Researcher: This site on an aldose reductase-like protein from Bilateria is mostly loops, mixing aromatic rings with charges and backbone groups. How does a 65-residue helical minibinder cover the oily parts without stranding the polar ones away from water?

The target sequence is: MVNPNQVPKLKLNNGLEIPILGLGTWKSKPGEVTQAVKDAIDAGYRHIDCAWIYGNEKEIGEAIKAKIDEKIVKREDLFIVSKLWCTFHKPEAVEPALKQSLTALGLDYLDLYLMHAPFDFKPGDEKFPRDENNQVIPEGVDYVDTWKAMEQVYKKGLVKSIGVSNFNKRQIERLLELTTVVPVTNQVGV

The starting binder is: QSESEEESLIELVDLVFQIAAADSEEEREELLEELLELMKEEGDEEIAKIAMPILKYFLRQQENQ

The predicted pose of the binder on its target:
Amino acid sequence: MVNPNQVPKLKLNNGLEIPILGLGTWKSKPGEVTQAVKDAIDAGYRHIDCAWIYGNEKEIGEAIKAKIDEKIVKREDLFIVSKLWCTFHKPEAVEPALKQSLTALGLDYLDLYLMHAPFDFKPGDEKFPRDENNQVIPEGVDYVDTWKAMEQVYKKGLVKSIGVSNFNKRQIERLLELTTVVPVTNQVGV
Amino acid sequence: QSESEEESLIELVDLVFQIAAADSEEEREELLEELLELMKEEGDEEIAKIAMPILKYFLRQQENQ
């Protein structure tokens, strides 16, 4: 059961409950993750925790499609999560990044979209952009502005809920003070 | 395969995110021990050069809030 102690107690805006039995896909290699997700769905998993940064969303999508085609599950039986990577924090980058994940997964919507961390990185092809001193290169984007763009994709119905990840208490409090949609969760770890 | 190096980097950065998000000294110390153990496990010096600057940056962001 998900413990809400890390996020203020609020009911989900869409009326959905998060299934407690979730499959994390971090550390699952693309050549192995398709079968792992298929096996998990066969075993009763309905919550699949993905992220753009893991580099395996296409292969996860193949497993989801296979199990829907086999009529083991329907799309609405699944709770699919993905996460916005730090290089996409500019407000105008949020919807295109979401669509990259949707396209890779073969989905029309996510059940939950998370801001992966409150920290921004320089946009571009590098997952971890660094200067000549190996220091991360930020863009200077406030996560509040990133969140407001996430609110828009939520209002469009591209995602059923939005949340955050790897926020500390003060960052959550600031977000709650300055924005209107309350994050459904703050996922820490994995 | 170069994919295993990328996976190691993602794992390290995810630990750095958790350290930055920790709300207690005890939780932070446990996570720091886990990070050090991970860096020690594999060819560690080059990965540490990546992870430590990112950690330093994130902890500085918290101090400025």

Modeller: All structures and binding changes here are computed predictions, with nothing measured in a lab. At the start, the binder's first helix lies along target aromatics including Trp26, Trp85 and Phe128, while its third meets the target loop from Phe119 to Pro138.

Researcher: Each step builds on the best design so far. What does p.Glu7Asp/p.Asp14Ser/p.Ile54Val do?

Modeller: Predicted affinity is lower, so the starting design stays. In the binder's first helix, Asp7 rests against target Trp26, whereas glutamate only grazed target Lys29. Ser14 keeps the hydrogen bond to the target backbone at Val190 and adds one at Gly189. Binder position 54 skims target Val136 either way. These contacts don't explain the loss, and no single change can be blamed.

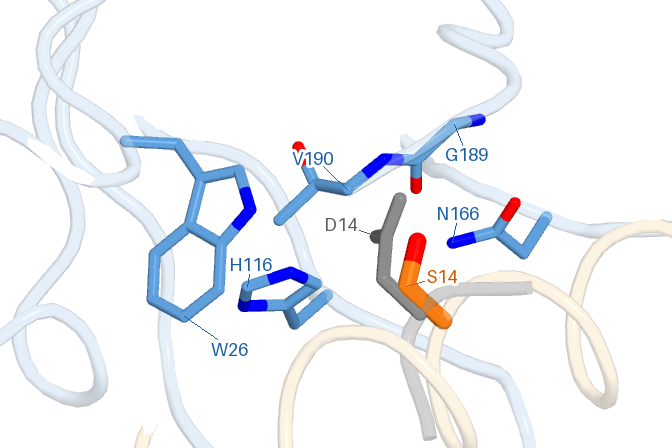
The p.Asp14Ser change, old side chain gray and new one orange, with target residues including Gly189 and Val190 in blue. In every panel, a dashed line is a polar contact in that particular model; the description keeps to bonds found in a majority of the models.

Researcher: What about reversing a charge in the first helix with p.Glu11Lys?

Modeller: Predicted affinity is about the same, and the change is not kept. Lysine still lies against target Trp26 but loses glutamate's salt bridge to target Lys27. Binder Ile10 also leaves target Trp26, and binder Pro53 leaves target Gln135. The salt bridge seems to contribute little, as is common where water competes for the charges.

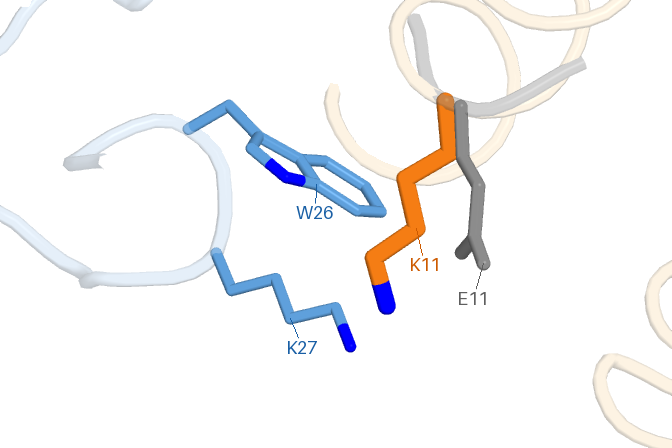
The p.Glu11Lys change beside target Trp26 and Lys27.

Researcher: And adding a hydroxyl with p.Phe17Tyr?

Modeller: Predicted affinity is far lower, so phenylalanine stays. From the first helix, binder Phe17 reaches a pocket formed by target Trp85, Cys86, His116, Ala117, Phe119 and Asn166. With tyrosine, the binder cannot be placed reliably. I infer that the pocket lacks either room or a hydrogen-bond partner for the hydroxyl.

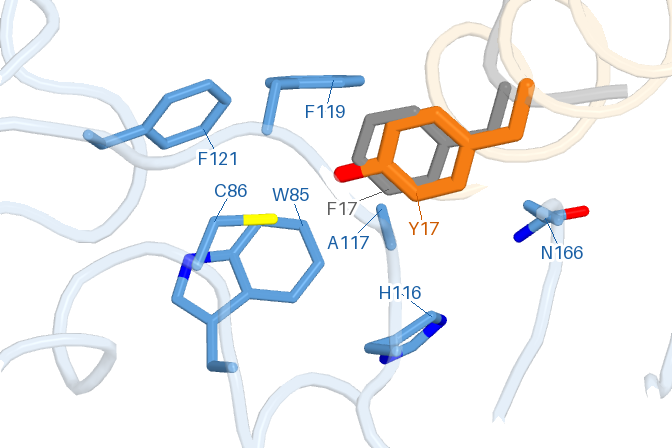
The p.Phe17Tyr change among target Trp85, His116 and Phe119.

Researcher: How does p.Ala21Val/p.Tyr57Arg/p.Gln65Glu fare?

Modeller: It lowers predicted affinity and is set aside. Binder Val21 trades alanine's contact with target Asn166 for Phe119 and Asn168, hydrogen-bonding to the latter through its own backbone. Binder Arg57 hydrogen-bonds to the backbone of target Val136, a residue that tyrosine packed against. The binder's previously free end now bonds to target Gln171 through Glu65.

Elsewhere, binder Asp14 gains hydrogen bonds, but binder Glu6 and Glu11 lose their salt bridges. The new bonds may not repay those losses and the cost of shedding water, though the changes cannot be judged separately.

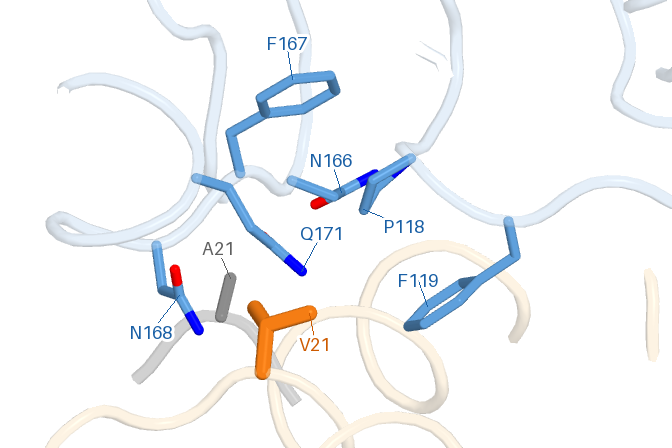
The p.Ala21Val change near target Phe119, Asn166 and Asn168.

Researcher: What happens with p.Phe17Lys?

Modeller: Predicted affinity falls sharply, and binder Phe17 is retained. No trustworthy arrangement of the complex emerges, so there are no new contacts to read. A flexible, charged chain probably cannot replace a flat ring between target Trp85 and Phe119. Together with tyrosine, this suggests a pocket that prefers a snug, nonpolar occupant.

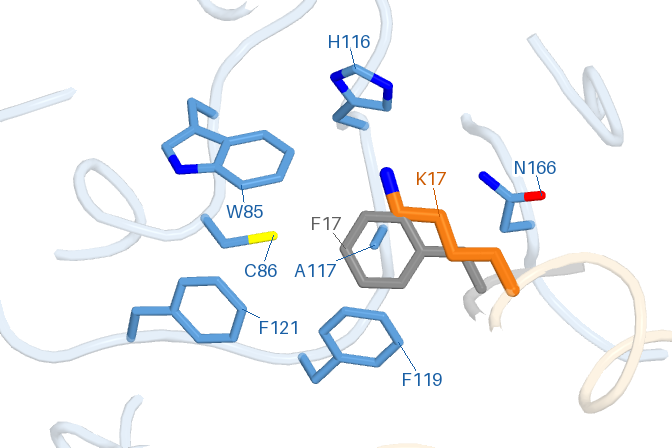
The p.Phe17Lys change among target Trp85, Cys86 and Phe119.

Researcher: What comes of p.Glu7Phe/p.Val13Ile/p.Tyr57His?

Modeller: The combination has lower predicted affinity and is dropped. Binder Phe7 settles against target Lys29 and Pro30, where glutamate made only a glancing contact, and Ile13 keeps valine's contact with target Phe128. Binder His57 holds target Val136 but loses Pro138. Binder Ile10 and Glu11 also stop packing against target Trp26 and Lys27, respectively. Both steps that replace Tyr57 lose ground, which hints that its large ring is useful, but neither isolates it.

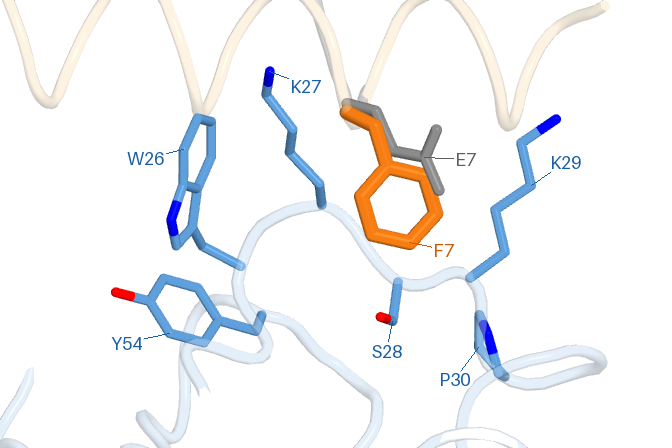
The p.Glu7Phe change beside target Lys29 and Pro30.

Researcher: In the third helix, what does p.Pro53Asn do?

Modeller: Predicted affinity is much higher, making this the best design so far. Proline rested against target Asn134 and Gln135. Asparagine keeps the Gln135 contact and hydrogen-bonds to the backbone of Asn134, while binder Glu11 stops packing against target Lys27. The new bond may help, but so may simply removing proline, whose ring restricts the backbone and leaves no amide hydrogen for helical bonding.

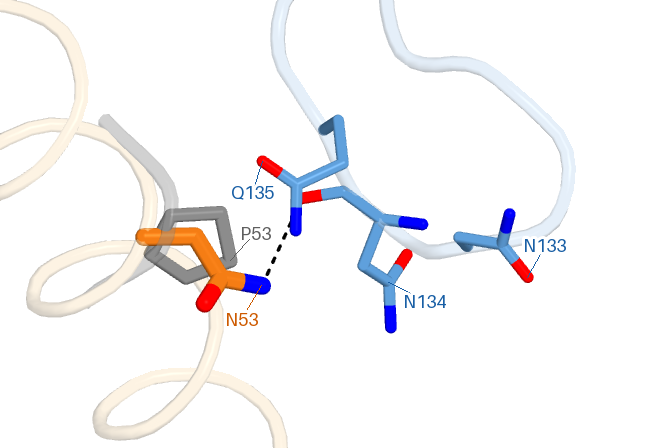
The p.Pro53Asn change beside target Asn133, Asn134 and Gln135.

Researcher: With Asn53 in place, what about p.Asp23Asn?

Modeller: Predicted affinity is essentially unchanged, so aspartate stays. In this binder loop, either residue touches target Lys169 and hydrogen-bonds to its backbone. Asparagine adds contact with target Asn168, and binder Gln18 reaches target Val188, without evident benefit. The negative charge appears unnecessary.

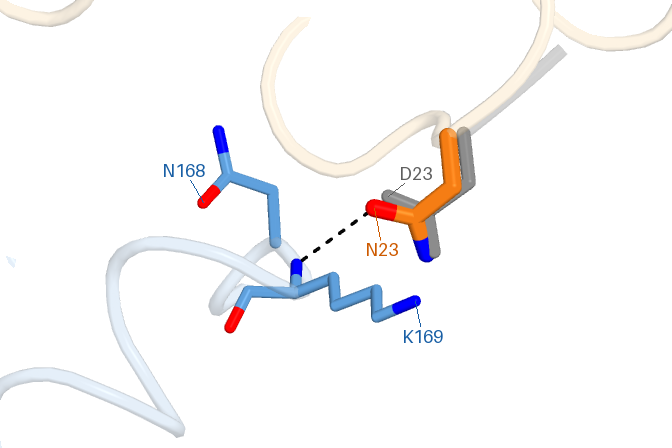
The p.Asp23Asn change beside target Asn168 and Lys169.

Researcher: And a smaller side chain in the third helix, p.Phe58Val?

Modeller: This raises predicted affinity, and Val58 joins Asn53 in the best design so far. Phenylalanine touched target Phe119 and Phe121, whereas valine touches only Phe119. Binder Tyr57 now reaches target Phe121, although binder Phe17 loses contact with target His116. Less bulk at position 58 plausibly lets the neighboring tyrosine settle onto this aromatic patch.

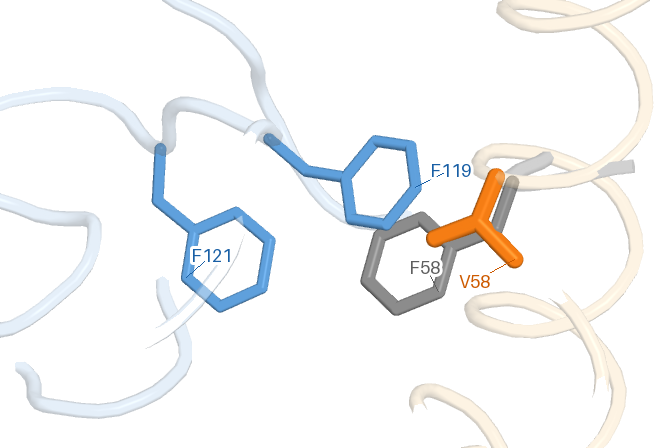
The p.Phe58Val change beside target Phe119 and Phe121.

Researcher: What if position 53 loses its side chain through p.Asn53Gly?

Modeller: Predicted affinity holds about level, and Asn53 is retained. Asparagine's hydrogen bonds to target Gln135 and the Asn134 backbone disappear, leaving glycine in faint contact with both, while binder Tyr57 gains target Phe119. Since those bonds can go at little cost, the earlier gain probably owes more to removing proline.

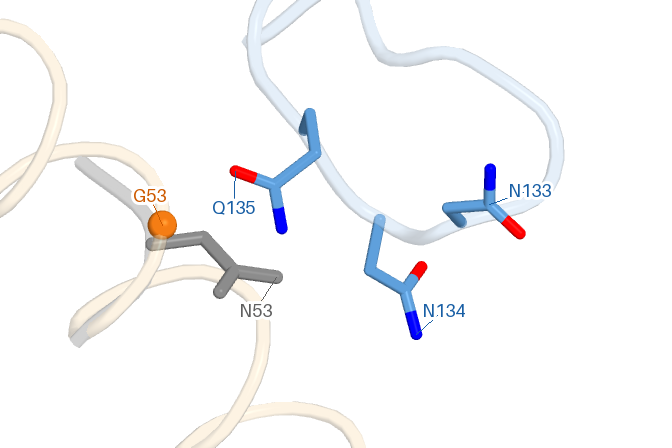
The p.Asn53Gly change near target Asn134 and Gln135.

Researcher: How does p.Gln1Leu/p.Glu11Arg/p.Gln62Val compare?

Modeller: Predicted affinity is higher, and all three changes are carried forward. Binder position 1 only brushes target Arg130 before and after. Arg11 gives up glutamate's contacts with target Trp26 and Lys27, salt bridge included, and binder Ile10 also leaves Trp26. In the third helix, Val62 lies against target Phe119, whereas glutamine hardly reached target Asn168 and Gln171. Extra nonpolar cover for Phe119 is a plausible explanation, but this step does not isolate it.

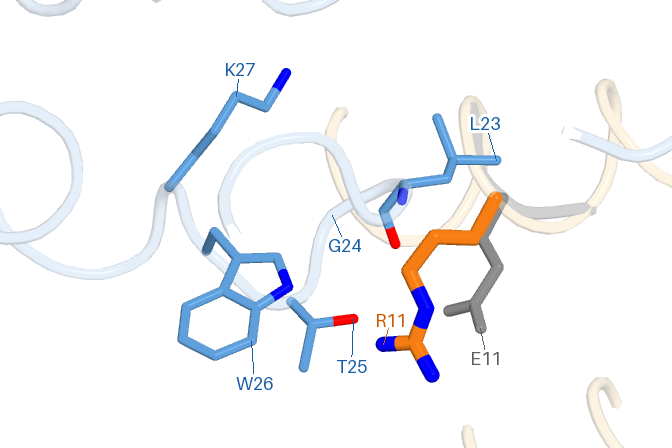
The p.Glu11Arg change near target Trp26 and Lys27.

Researcher: What does p.Lys49Arg do?

Modeller: It leaves predicted affinity much as it was and is not adopted. Neither side chain at this third-helix position makes lasting contact with the target, and both carry the same charge.

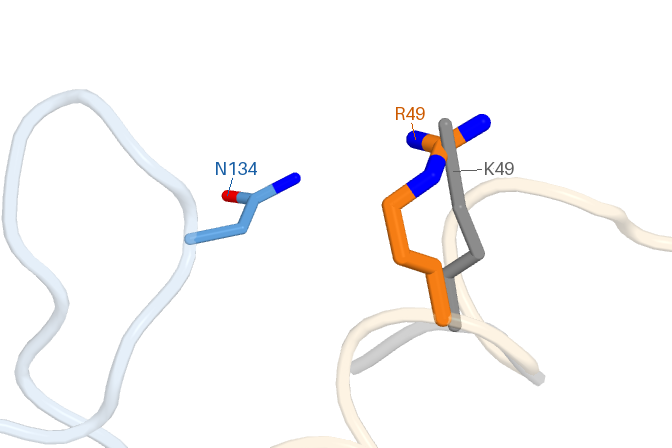
The p.Lys49Arg change with target Asn134.

Researcher: And p.Glu7Met/p.Ala20Leu/p.Val58Met?

Modeller: Predicted affinity is far lower, so none is kept. Binder Met7 loses glutamate's slight contact with target Lys27. Binder Leu20 and Met58 both meet target Phe119, as their smaller predecessors did, and Met58 also reaches target Phe121. Binder Asp14 gains a hydrogen bond to target His116, but binder Asn53 loses its hydrogen bonds and Ile54 leaves target Phe128. Crowding around Phe119 may displace the third helix, although the individual effects are unresolved.

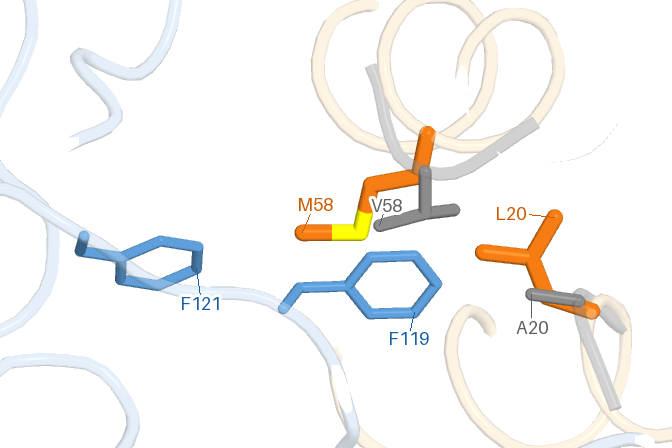
The p.Val58Met and p.Ala20Leu changes beside target Phe119 and Phe121.

Researcher: What about adding a charge with p.Ser8Asp?

Modeller: There is no appreciable shift in predicted affinity, and serine stays. Neither residue at this first-helix position engages the target steadily, so the charge probably remains in water.

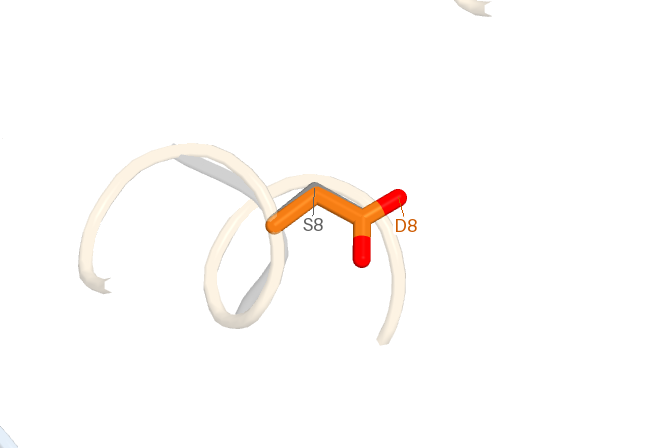
The p.Ser8Asp change, with no target residue close enough to draw.

Researcher: How does p.Asp23Asn behave in the current design?

Modeller: Predicted affinity is again about the same, and the change is left out. Aspartate now only skirts target Asn168 and Lys169, while asparagine contacts both and hydrogen-bonds to the Lys169 backbone. A bond at this edge may merely replace one with water.

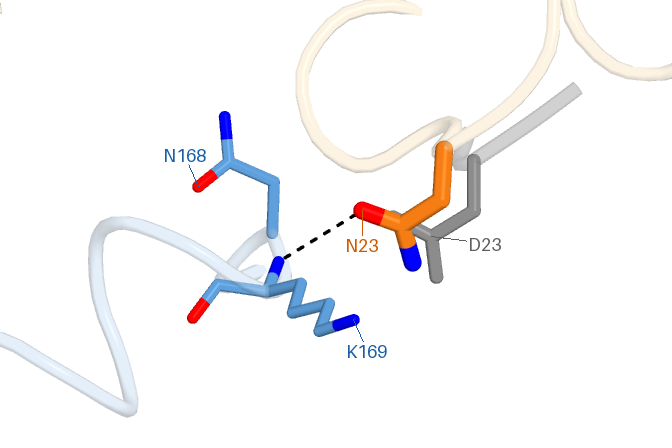
The p.Asp23Asn change near target Asn168 and Lys169.

Researcher: What follows from p.Arg11Met?

Modeller: Predicted affinity barely moves, so arginine remains. Methionine restores the contact with target Trp26 that arginine lacks, and binder Glu7, Asp23 and Ile50 gain contacts elsewhere. Neither single change at position 11 makes a clear difference, suggesting that it tolerates varied chemistry.

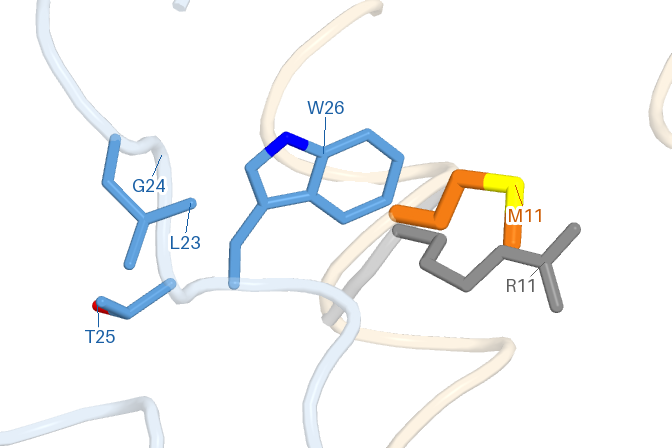
The p.Arg11Met change near target Thr25 and Trp26.

Researcher: And p.Glu63Ala?

Modeller: The two designs have similar predicted affinity, and glutamate stays. This third-helix position has no persistent target contact with either side chain, which probably explains the indifference.

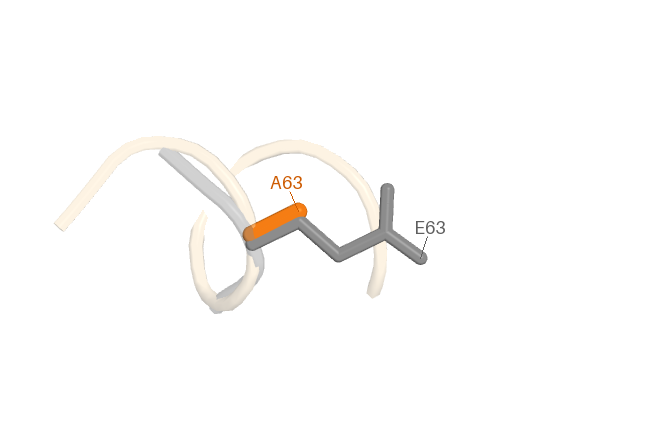
The p.Glu63Ala change, with no target residue near enough to show.

Researcher: Which design is best overall?

Modeller: It carries p.Gln1Leu/p.Glu11Arg/p.Pro53Asn/p.Phe58Val/p.Gln62Val. Its predicted affinity is far higher than the starting binder's, and its interface is modelled with confidence.

Its sequence is: LSESEEESLIRLVDLVFQIAAADSEEEREELLEELLELMKEEGDEEIAKIAMNILKYVLRQVENQ

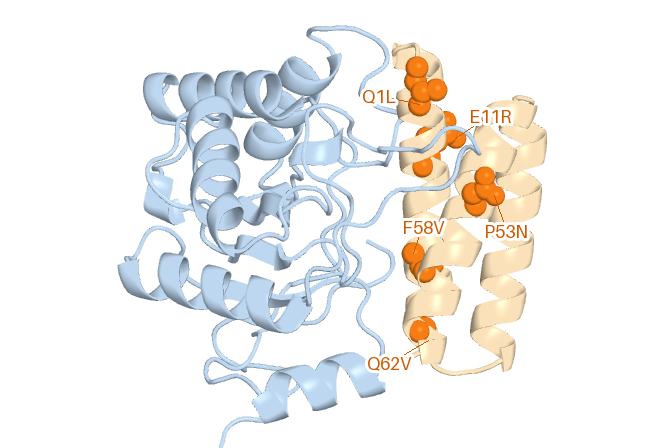
The final complex, target pale blue and binder pale orange, with side chains that differ from the start as orange spheres.

Researcher: So what does this target want from a binder?

Modeller: The predictions favor phenylalanine at binder position 17, in the pocket around target Trp85 and Phe119. Along the same helix, nonpolar Leu9, Ile10 and Val13 cover target Phe128, and Glu6 pairs with target Lys127, though none of those four is tested alone.

In the binder's third helix, they favor asparagine or glycine over proline at 53, and compact valine over phenylalanine at 58. Binder Tyr57 spans target Phe121, Val136 and Pro138 and hydrogen-bonds to target Asp120, while the binder's small Ala20, Val58 and Val62 share target Phe119. Binder positions 8, 11, 23, 49 and 63 tolerate the single changes tried.

The predictions argue against a hydroxyl or charge at 17, proline at 53 and, less certainly, replacing Tyr57 or adding bulk around target Phe119. Overall, they favor well-fitted nonpolar side chains on the target's aromatic patches over extra hydrogen bonds at the rim.